Designing a small binder for a phosphoribosylanthranilate isomerase

The site on this N-(5'-phosphoribosyl)anthranilate isomerase from Methanomicrobiales posed a mixed chemical problem. Its loops and strands set greasy side chains beside polar groups, so a binder had to cover the former without stranding the latter away from water. All structures and binding outcomes here were computed, and none was measured in an assay.

Target sequence: MRVKICGITRPADAVLAEEAGADAIGVVMCSDSVRSVSVERAEEIFDAPGPFLTRVCVSHTTLLEDVKIMLDLHPDVIQLSMPLTLPENLPARLIRVAVPGQPIPPNADALIVDGSSGRGLLYDAEYAASLVRNSPIPVILAGGLHPGNVEEAIRRVHPAGVDVATGVEDSPGIKNEQKVRDFIRNAKGVTDD

Starting binder, 63 residues: MEKPIKEIDPDSEEYKEVAKKIVEYFQKKGYRVDLEFMLDFIKSYPLLNQEEVFDLFEKLKNH

Modelled complex:
């Protein structure tokens, strides 16, 4: 199971995520979020871990100019919540958000889906599982995940990866070491099928 | 208007007027959006009605 630790705001938490066995880290930029960081801080965060960790810039922006700012960091991946039209030959992989009941967004390298949107866990997990079965590209499960529920979520959905932010924090933007380690161990320990 | 966006001809003035109303609403709330972005947004989610566009935008912007 691939694991992304999102909302990293400190270089030490990027190193922690890597040491705990994360496959990717996410840094929120150009967004109205307590986890959003400056270009300079994002550079510090991306420079701290070693070469094998995937670096993801995450944004809720409506502005193409903000995507250009993020691309100047040379991330491996851009993750966008808004359906911005991007130029061809983007020098990064692209993650887009899947919206229940709407067309799958085009020209993405992976989809992210919120398994906790406000209709109860079973309904949201069934949509996410159906998306995984029918998607031609990898599907990442997100939303309300934590060490206590990630195993069950993986068994129900069978995602290509899992994404967590708040479920492994002490406070907004500050990772808890034990929760990060437990989350990754529990996600990667799923062997029951 | 409560009809789904998909029922409006994308080449019509009505389609542009719907997008302009949504832009004005969000600009008054302090969001940095323009007509080009909003046209792309409503084309991406054609099964929504106008009120559902407001709800989805807020969710995606703040999630």
């Amino acid at each position: 199971m691939r694991v992304k630790i999102c909302g990293i705001t400190r270089p030490a938490d990027a190193v922690l995520a890597e040491e705990a066995g994360a496959d990717a880290i996410g840094v929120v930029m150009c967004s109205d979020s307590v986890r959003s960081v400056s270009v300079e801080r994002a550079e510090e965060i991306f420079d701290a871990p070693g070469p094998f960790l995937t670096r993801v810039c995450v944004s809720h922006t409506t502005l193409l100019e903000d995507v250009k700012i993020m691309l100047d960091l040379h991330p491996d991946v851009i993750q966008l919540s808004m359906p911005l039209t991007l130029p061809e030959n983007l020098p990064a992989r692209l993650i887009r958000v899947a919206v229940p009941g709407q067309p799958i967004p085009p020209n993405a390298d992976a989809l992210i889906v919120d398994g906790s949107s406000g209709r109860g866990l079973l309904y949201d997990a069934e949509y996410a599982a159906s998306l995984v079965r029918n998607s031609p590209i990898p599907v990442i499960l997100a939303g309300g995940l934590h060490p206590g529920n990630v195993e069950e979520a993986i068994r129900r959905v069978h995602p290509a990866g899992v994404d967590v932010a708040t479920g492994v924090e002490d406070s907004p933007g500050i990772k808890n070491e034990q929760k990060v380690r437990d989350f990754i161990r529990n996600a990667k320990g799923v062997t029951d099928d | 208007m409560e009809k789904p966006i998909k029922e409006i001809d994308p080449d019509s003035e009505e389609y542009k007027e719907v997008a302009k109303k949504i832009v004005e609403y969000f600009q008054k709330k302090g969001y940095r959006v323009d007509l080009e972005f909003m046209l792309d947004f409503i084309k991406s989610y054609p099964l929504l009605n106008q009120e559902e566009v407001f709800d989805l935008f807020e969710k995606l912007k703040n999630h």

Each mutant changed the binder and was compared with the best design so far, initially the starting sequence.

Mutant 1. With phenylalanine 41 to tryptophan, proline 46 to methionine and leucine 48 to alanine, the predicted binding outlook was strongly negative. These positions had covered the target's Met82, Pro83, Gln102 and Pro103. No reliable pose emerged, so the contacts could not identify a cause.

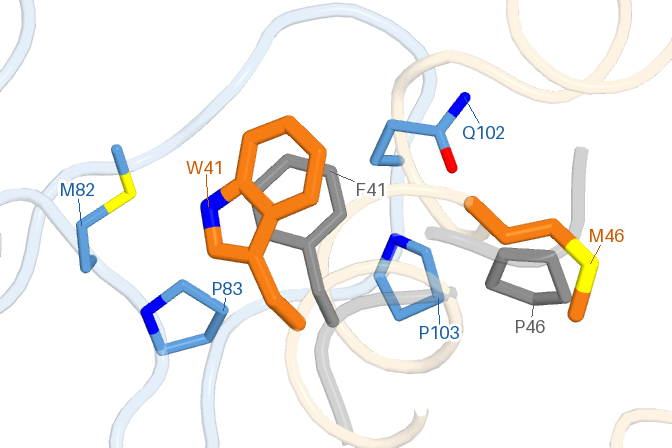
Phenylalanine 41 to tryptophan and proline 46 to methionine, overlaid on the earlier pose, with old side chains gray, new ones orange and target Met82, Pro83, Gln102 and Pro103 blue. These views use one predicted model apiece and draw its polar contacts as dashes; only those that persist from model to model count as bonds in the text.

Mutant 2. As for aspartate 40 to tyrosine, tyrosine 45 to asparagine and leucine 47 to asparagine, the binder was predicted to bind far worse. Its placement became uncertain. Asp40 had hydrogen-bonded to target Thr85, Leu47 had met target Gln102, and Tyr45 had spanned target Pro83, Val99 and Gln102, probably too broad a surface for asparagine.

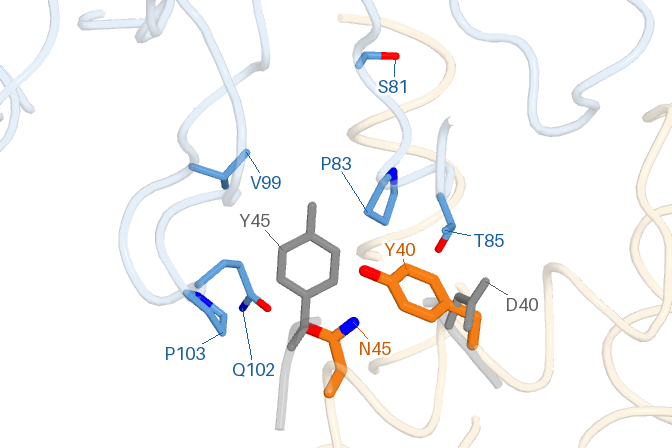
Tyrosine 45 to asparagine and aspartate 40 to tyrosine, with target Pro83, Thr85 and Val99.

Mutant 3. After phenylalanine 41 to valine and histidine 63 to valine, modelled binding fell sharply. No dependable pose remained. His63 had only grazed the target, so losing the helix 2 ring against target Met82 and Pro83 seemed the likelier cause.

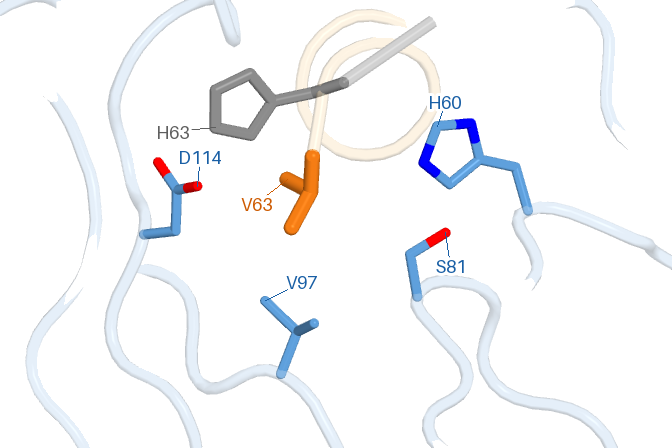
Histidine 63 to valine, with target His60, Val97 and Asp114.

Mutant 4. In this model, valine 33 to histidine, phenylalanine 37 to leucine and leucine 60 to asparagine left the binder much worse at binding. The complex could not be placed reliably. Val33 and Phe37 had covered target Thr62, and Phe37 and Leu60 target Met82, so the changes plausibly thinned a shared hydrophobic patch.

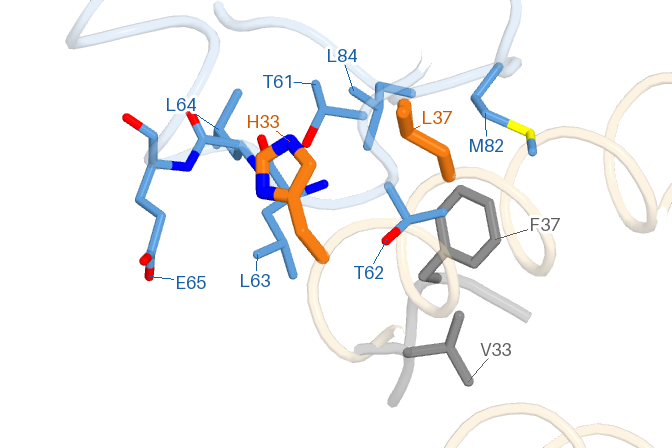
Phenylalanine 37 to leucine and valine 33 to histidine, overlaid on the earlier pose beside target Thr62, Met82 and Leu84.

Mutant 5. Lysine 43 to arginine, leucine 47 to asparagine and histidine 63 to methionine registered a predicted affinity gain. Loop residue Asn47 kept the backbone hydrogen bond to target Gln102 and added one to the backbone of target Gly101. Flexible, nonpolar Met63 settled against target Val97 and Asp114, while Arg43 made no lasting contact. The credit could not be divided, and all three were carried forward.

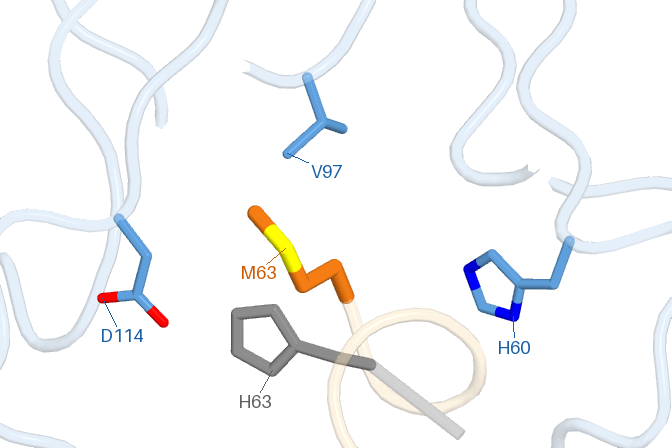
Histidine 63 to methionine, with target His60, Val97 and Asp114.

Mutant 6. With phenylalanine 37 to leucine and lysine 61 to tyrosine, the computed outlook was much poorer. Tyr61 gained a hydrogen bond to target Asp32, but the smaller Leu37 lost target Met82 and Leu84, and the binder's Asp40 released target Thr85. The new contacts apparently could not compensate.

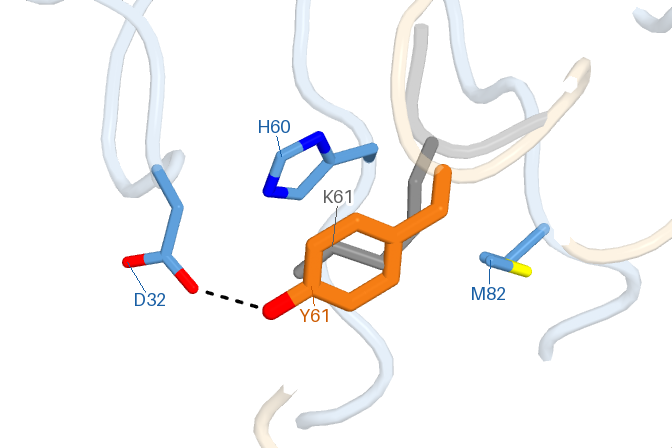
Lysine 61 to tyrosine, with target Asp32, His60 and Met82.

Mutant 7. As for aspartate 40 to arginine, tyrosine 45 to phenylalanine and proline 46 to lysine, expected binding ended up far weaker. Arg40 lost the hydrogen bond to target Thr85, Phe45 lost target Val99, and Lys46 traded target Pro103 for a backbone bond to target Gln102. The binder's Asn47 also lost its hydrogen bonds, suggesting that proline had helped shape the loop.

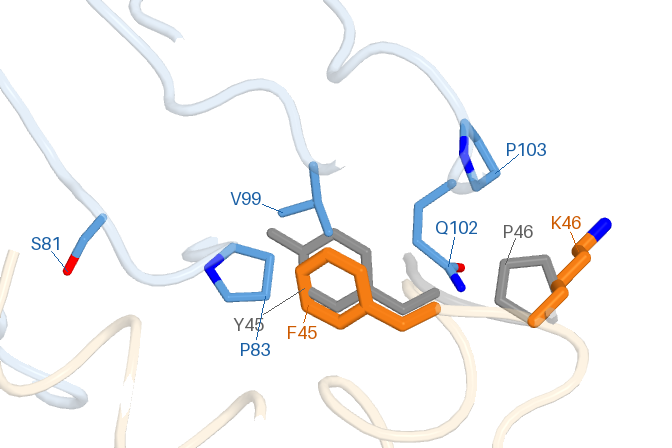
Tyrosine 45 to phenylalanine and proline 46 to lysine, with target Val99, Gln102 and Pro103.

Mutant 8. After phenylalanine 37 to methionine and leucine 56 to phenylalanine, predicted binding dropped steeply. Met37 kept target Thr62 and Met82 but missed Leu84. Phe56 still met target Val99, but the binder's Leu60 left target Val97, perhaps because the ring crowded helix 3.

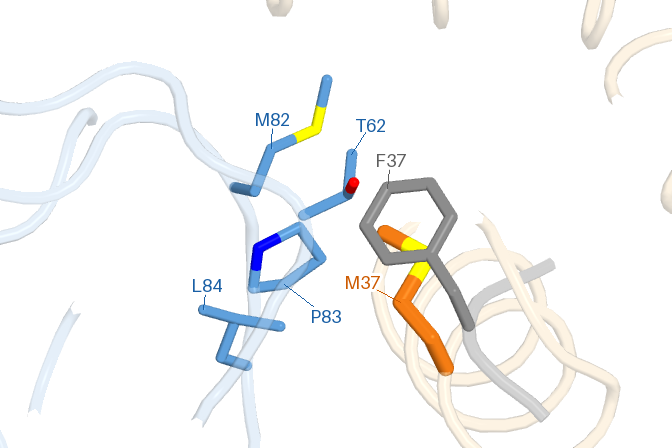
Phenylalanine 37 to methionine, with target Thr62, Met82 and Leu84.

Mutant 9. In this model, leucine 48 to threonine, leucine 60 to glutamate and methionine 63 to arginine made binding much worse. Thr48 hydrogen-bonded to target Gln102, and Arg63 formed a salt bridge with target Asp114. However, Glu60 lost target Ser81, Met82 and Val97, and Arg63 also left that valine. Putting charge on this greasy surface probably cost more than the new bonds repaid.

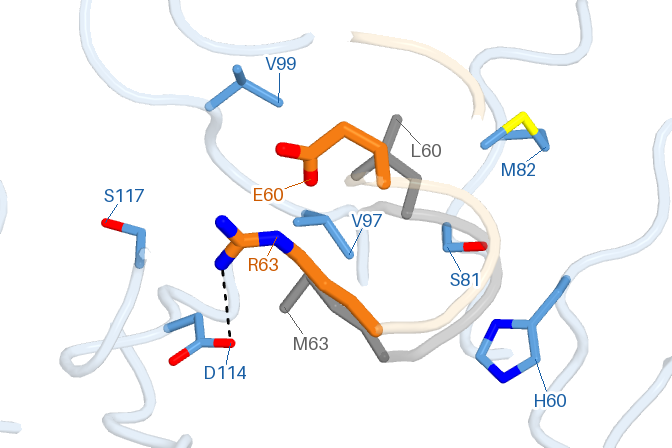
Methionine 63 to arginine and leucine 60 to glutamate, with target Met82, Val97 and Asp114.

Mutant 10. Leucine 48 to alanine, leucine 56 to isoleucine and phenylalanine 57 to aspartate signalled a large predicted affinity loss. No trustworthy pose was found. The leucines had touched target Gln102 and Val99, and Phe57 had lain on target Thr62 and Met82, where a carboxylate would probably be costly to bury.

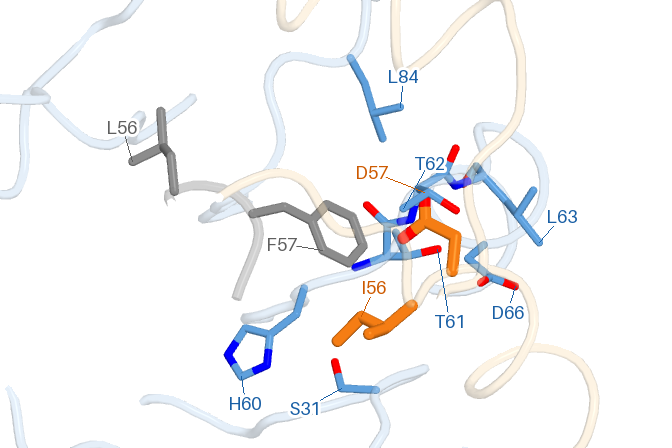
Leucine 56 to isoleucine and phenylalanine 57 to aspartate, overlaid on the earlier pose near target His60, Thr62 and Leu84.

Mutant 11. With asparagine 47 to glutamate and leucine 48 to lysine, the modelled outlook was decidedly negative. The pose became uncertain. Both loop residues had met target Gln102, and glutamate, lacking asparagine's side-chain hydrogen donor, may have suited the backbone of target Gly101 poorly.

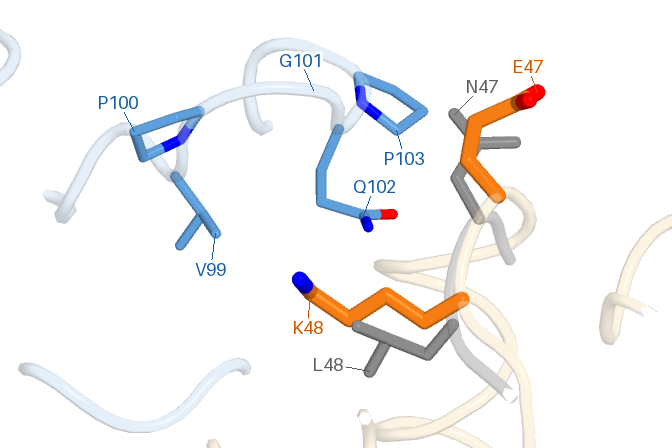
Asparagine 47 to glutamate and leucine 48 to lysine, overlaid on the earlier pose beside target Gly101 and Gln102.

Mutant 12. As for phenylalanine 41 to proline, proline 46 to phenylalanine and leucine 56 to valine, the binder was expected to bind far worse. Pro41 and Val56 kept their partners, and Phe46 moved from target Pro103 to Pro83, Val99 and Gln102. But the binder shifted and its Phe37 came away from the target, possibly because proline distorted helix 2.

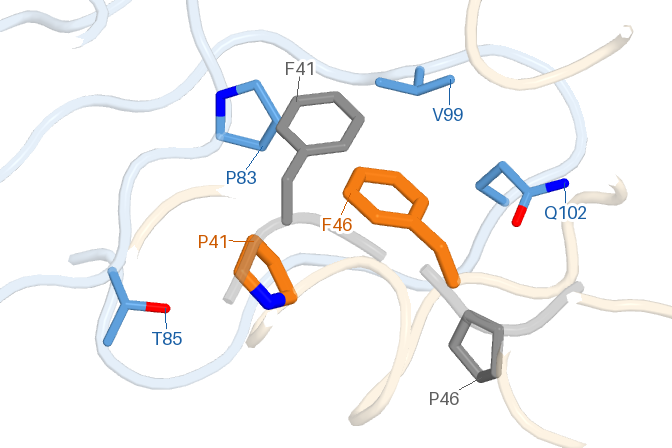
Proline 46 to phenylalanine and phenylalanine 41 to proline, with the old binder overlaid on the new pose near target Pro83, Val99 and Gln102.

Mutant 13. After aspartate 55 to glutamate and lysine 59 to asparagine, predicted binding improved. Neither helix 3 position had made a steady contact before. The longer Glu55 now reached target Leu121, while Asn59 hydrogen-bonded to that residue's backbone and rested against target Leu122. The pair apparently widened the interface, and both were kept.

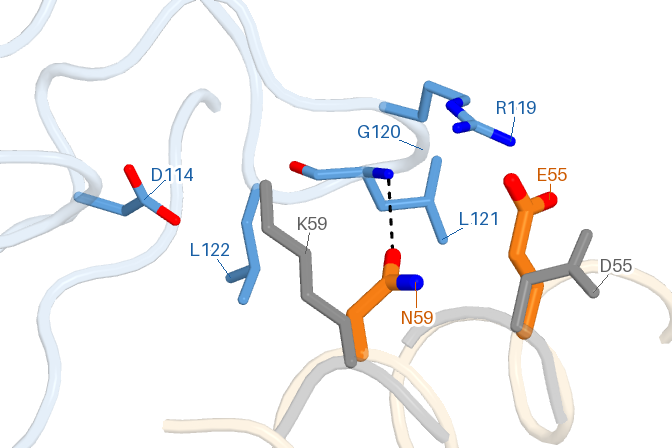
Lysine 59 to asparagine and aspartate 55 to glutamate, with target Leu121 and Leu122.

Mutant 14. In this model, arginine 32 to lysine, leucine 48 to valine and leucine 56 to phenylalanine greatly weakened binding. Position 32 remained marginal, and Val48 scarcely reached target Gln102. Phe56 kept target Val99 but swapped Leu121 and Leu122 for Gln102, and the binder's Leu60 lost its backbone bond to target Ser81. The ring again seemed a poor fit.

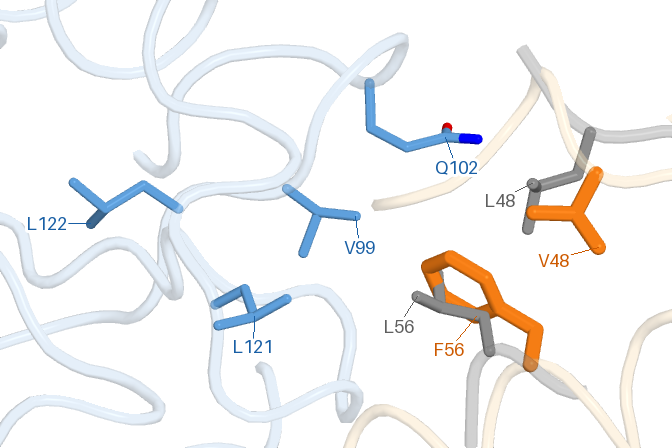
Leucine 56 to phenylalanine and leucine 48 to valine, with target Val99, Gln102, Leu121 and Leu122.

Mutant 15. Phenylalanine 37 to aspartate, serine 44 to alanine and phenylalanine 57 to leucine pointed to a large computed affinity loss. No credible pose survived. Ser44 had touched target Pro83, but removing both rings from target Thr62 and Met82 while introducing a charge was the likelier problem.

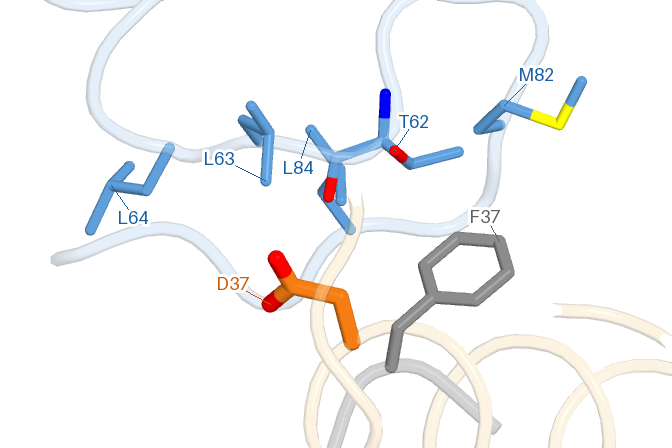
Phenylalanine 37 to aspartate, with target Thr62, Met82 and Leu84.

Mutant 16. With tyrosine 15 to phenylalanine, serine 44 to alanine and glutamate 51 to aspartate, the predicted outlook was positive. Positions 15 and 51 stayed off the interface, while Ala44 kept the contact with target Pro83. The binder's Asp40 gained a bond to the backbone of target Thr85, though its Leu48 and Lys61 lost some packing. Alanine may have steadied helix 2, but the contacts did not clearly explain the gain. All three changes were retained.

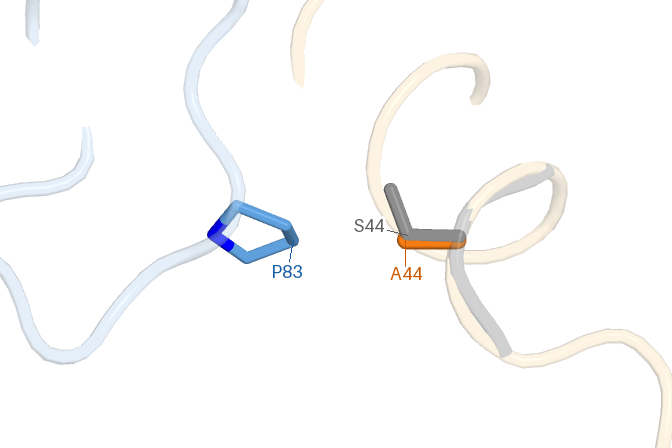
Serine 44 to alanine, with target Pro83.

Mutant 17. As for proline 46 to glycine, asparagine 59 to valine and leucine 60 to arginine, modelled binding ended up far worse. The binder had no reliable placement. Glycine probably loosened the loop at target Pro103, valine's side chain could not hydrogen-bond to target Leu121, and arginine brought charge where leucine had covered target Met82, Val97 and Leu122.

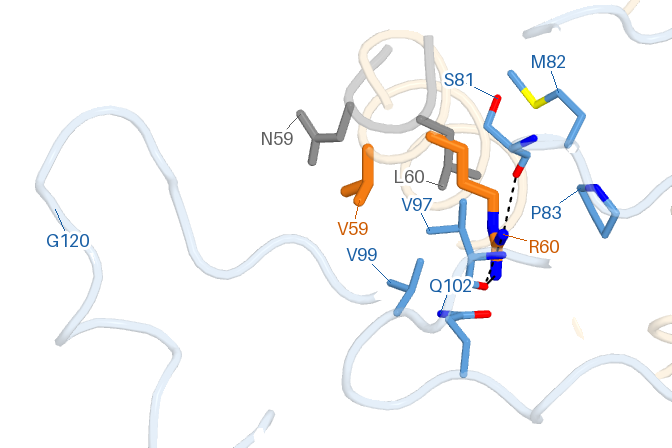
Leucine 60 to arginine and asparagine 59 to valine, with target Ser81, Met82 and Val97.

The best design overall was mutant 16, which also carried the changes from mutants 5 and 13. It had a confidently modelled interface and was predicted to bind far better than the start.

Final sequence: MEKPIKEIDPDSEEFKEVAKKIVEYFQKKGYRVDLEFMLDFIRAYPNLNQDEVFELFENLKNM

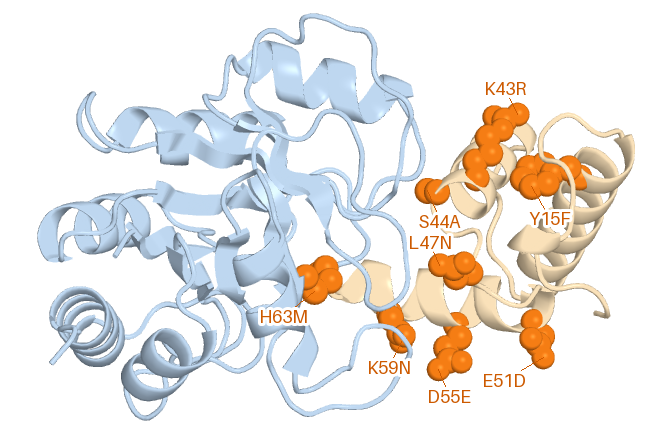
The final complex, with the target pale blue, the binder pale orange and side chains differing from the start as orange spheres.

Because changes always came in groups, preferences at single positions remained inferences. The predictions favored a hydrophobic center: binder Phe37 and Phe57 over target Thr62 and Met82, Phe41 and a small Ala44 at target Pro83, and Tyr45 reaching target Val99. They also favored aliphatic Leu56, Leu60 and Met63 across target Val97, Val99 and Leu122, with binder Pro46 against target Pro103.

Around that center, they favored short polar side chains bonding to the target's backbone: Asp40 to Thr85, Asn47 to Gly101 and Asn59 to Leu121, with binder Glu55 packing alongside. They disfavored replacing the central rings, adding bulk at binder position 56, removing Pro46, or putting charge at binder positions 37, 57 and 60. New polar bonds did not rescue predicted binding when hydrophobic cover was lost.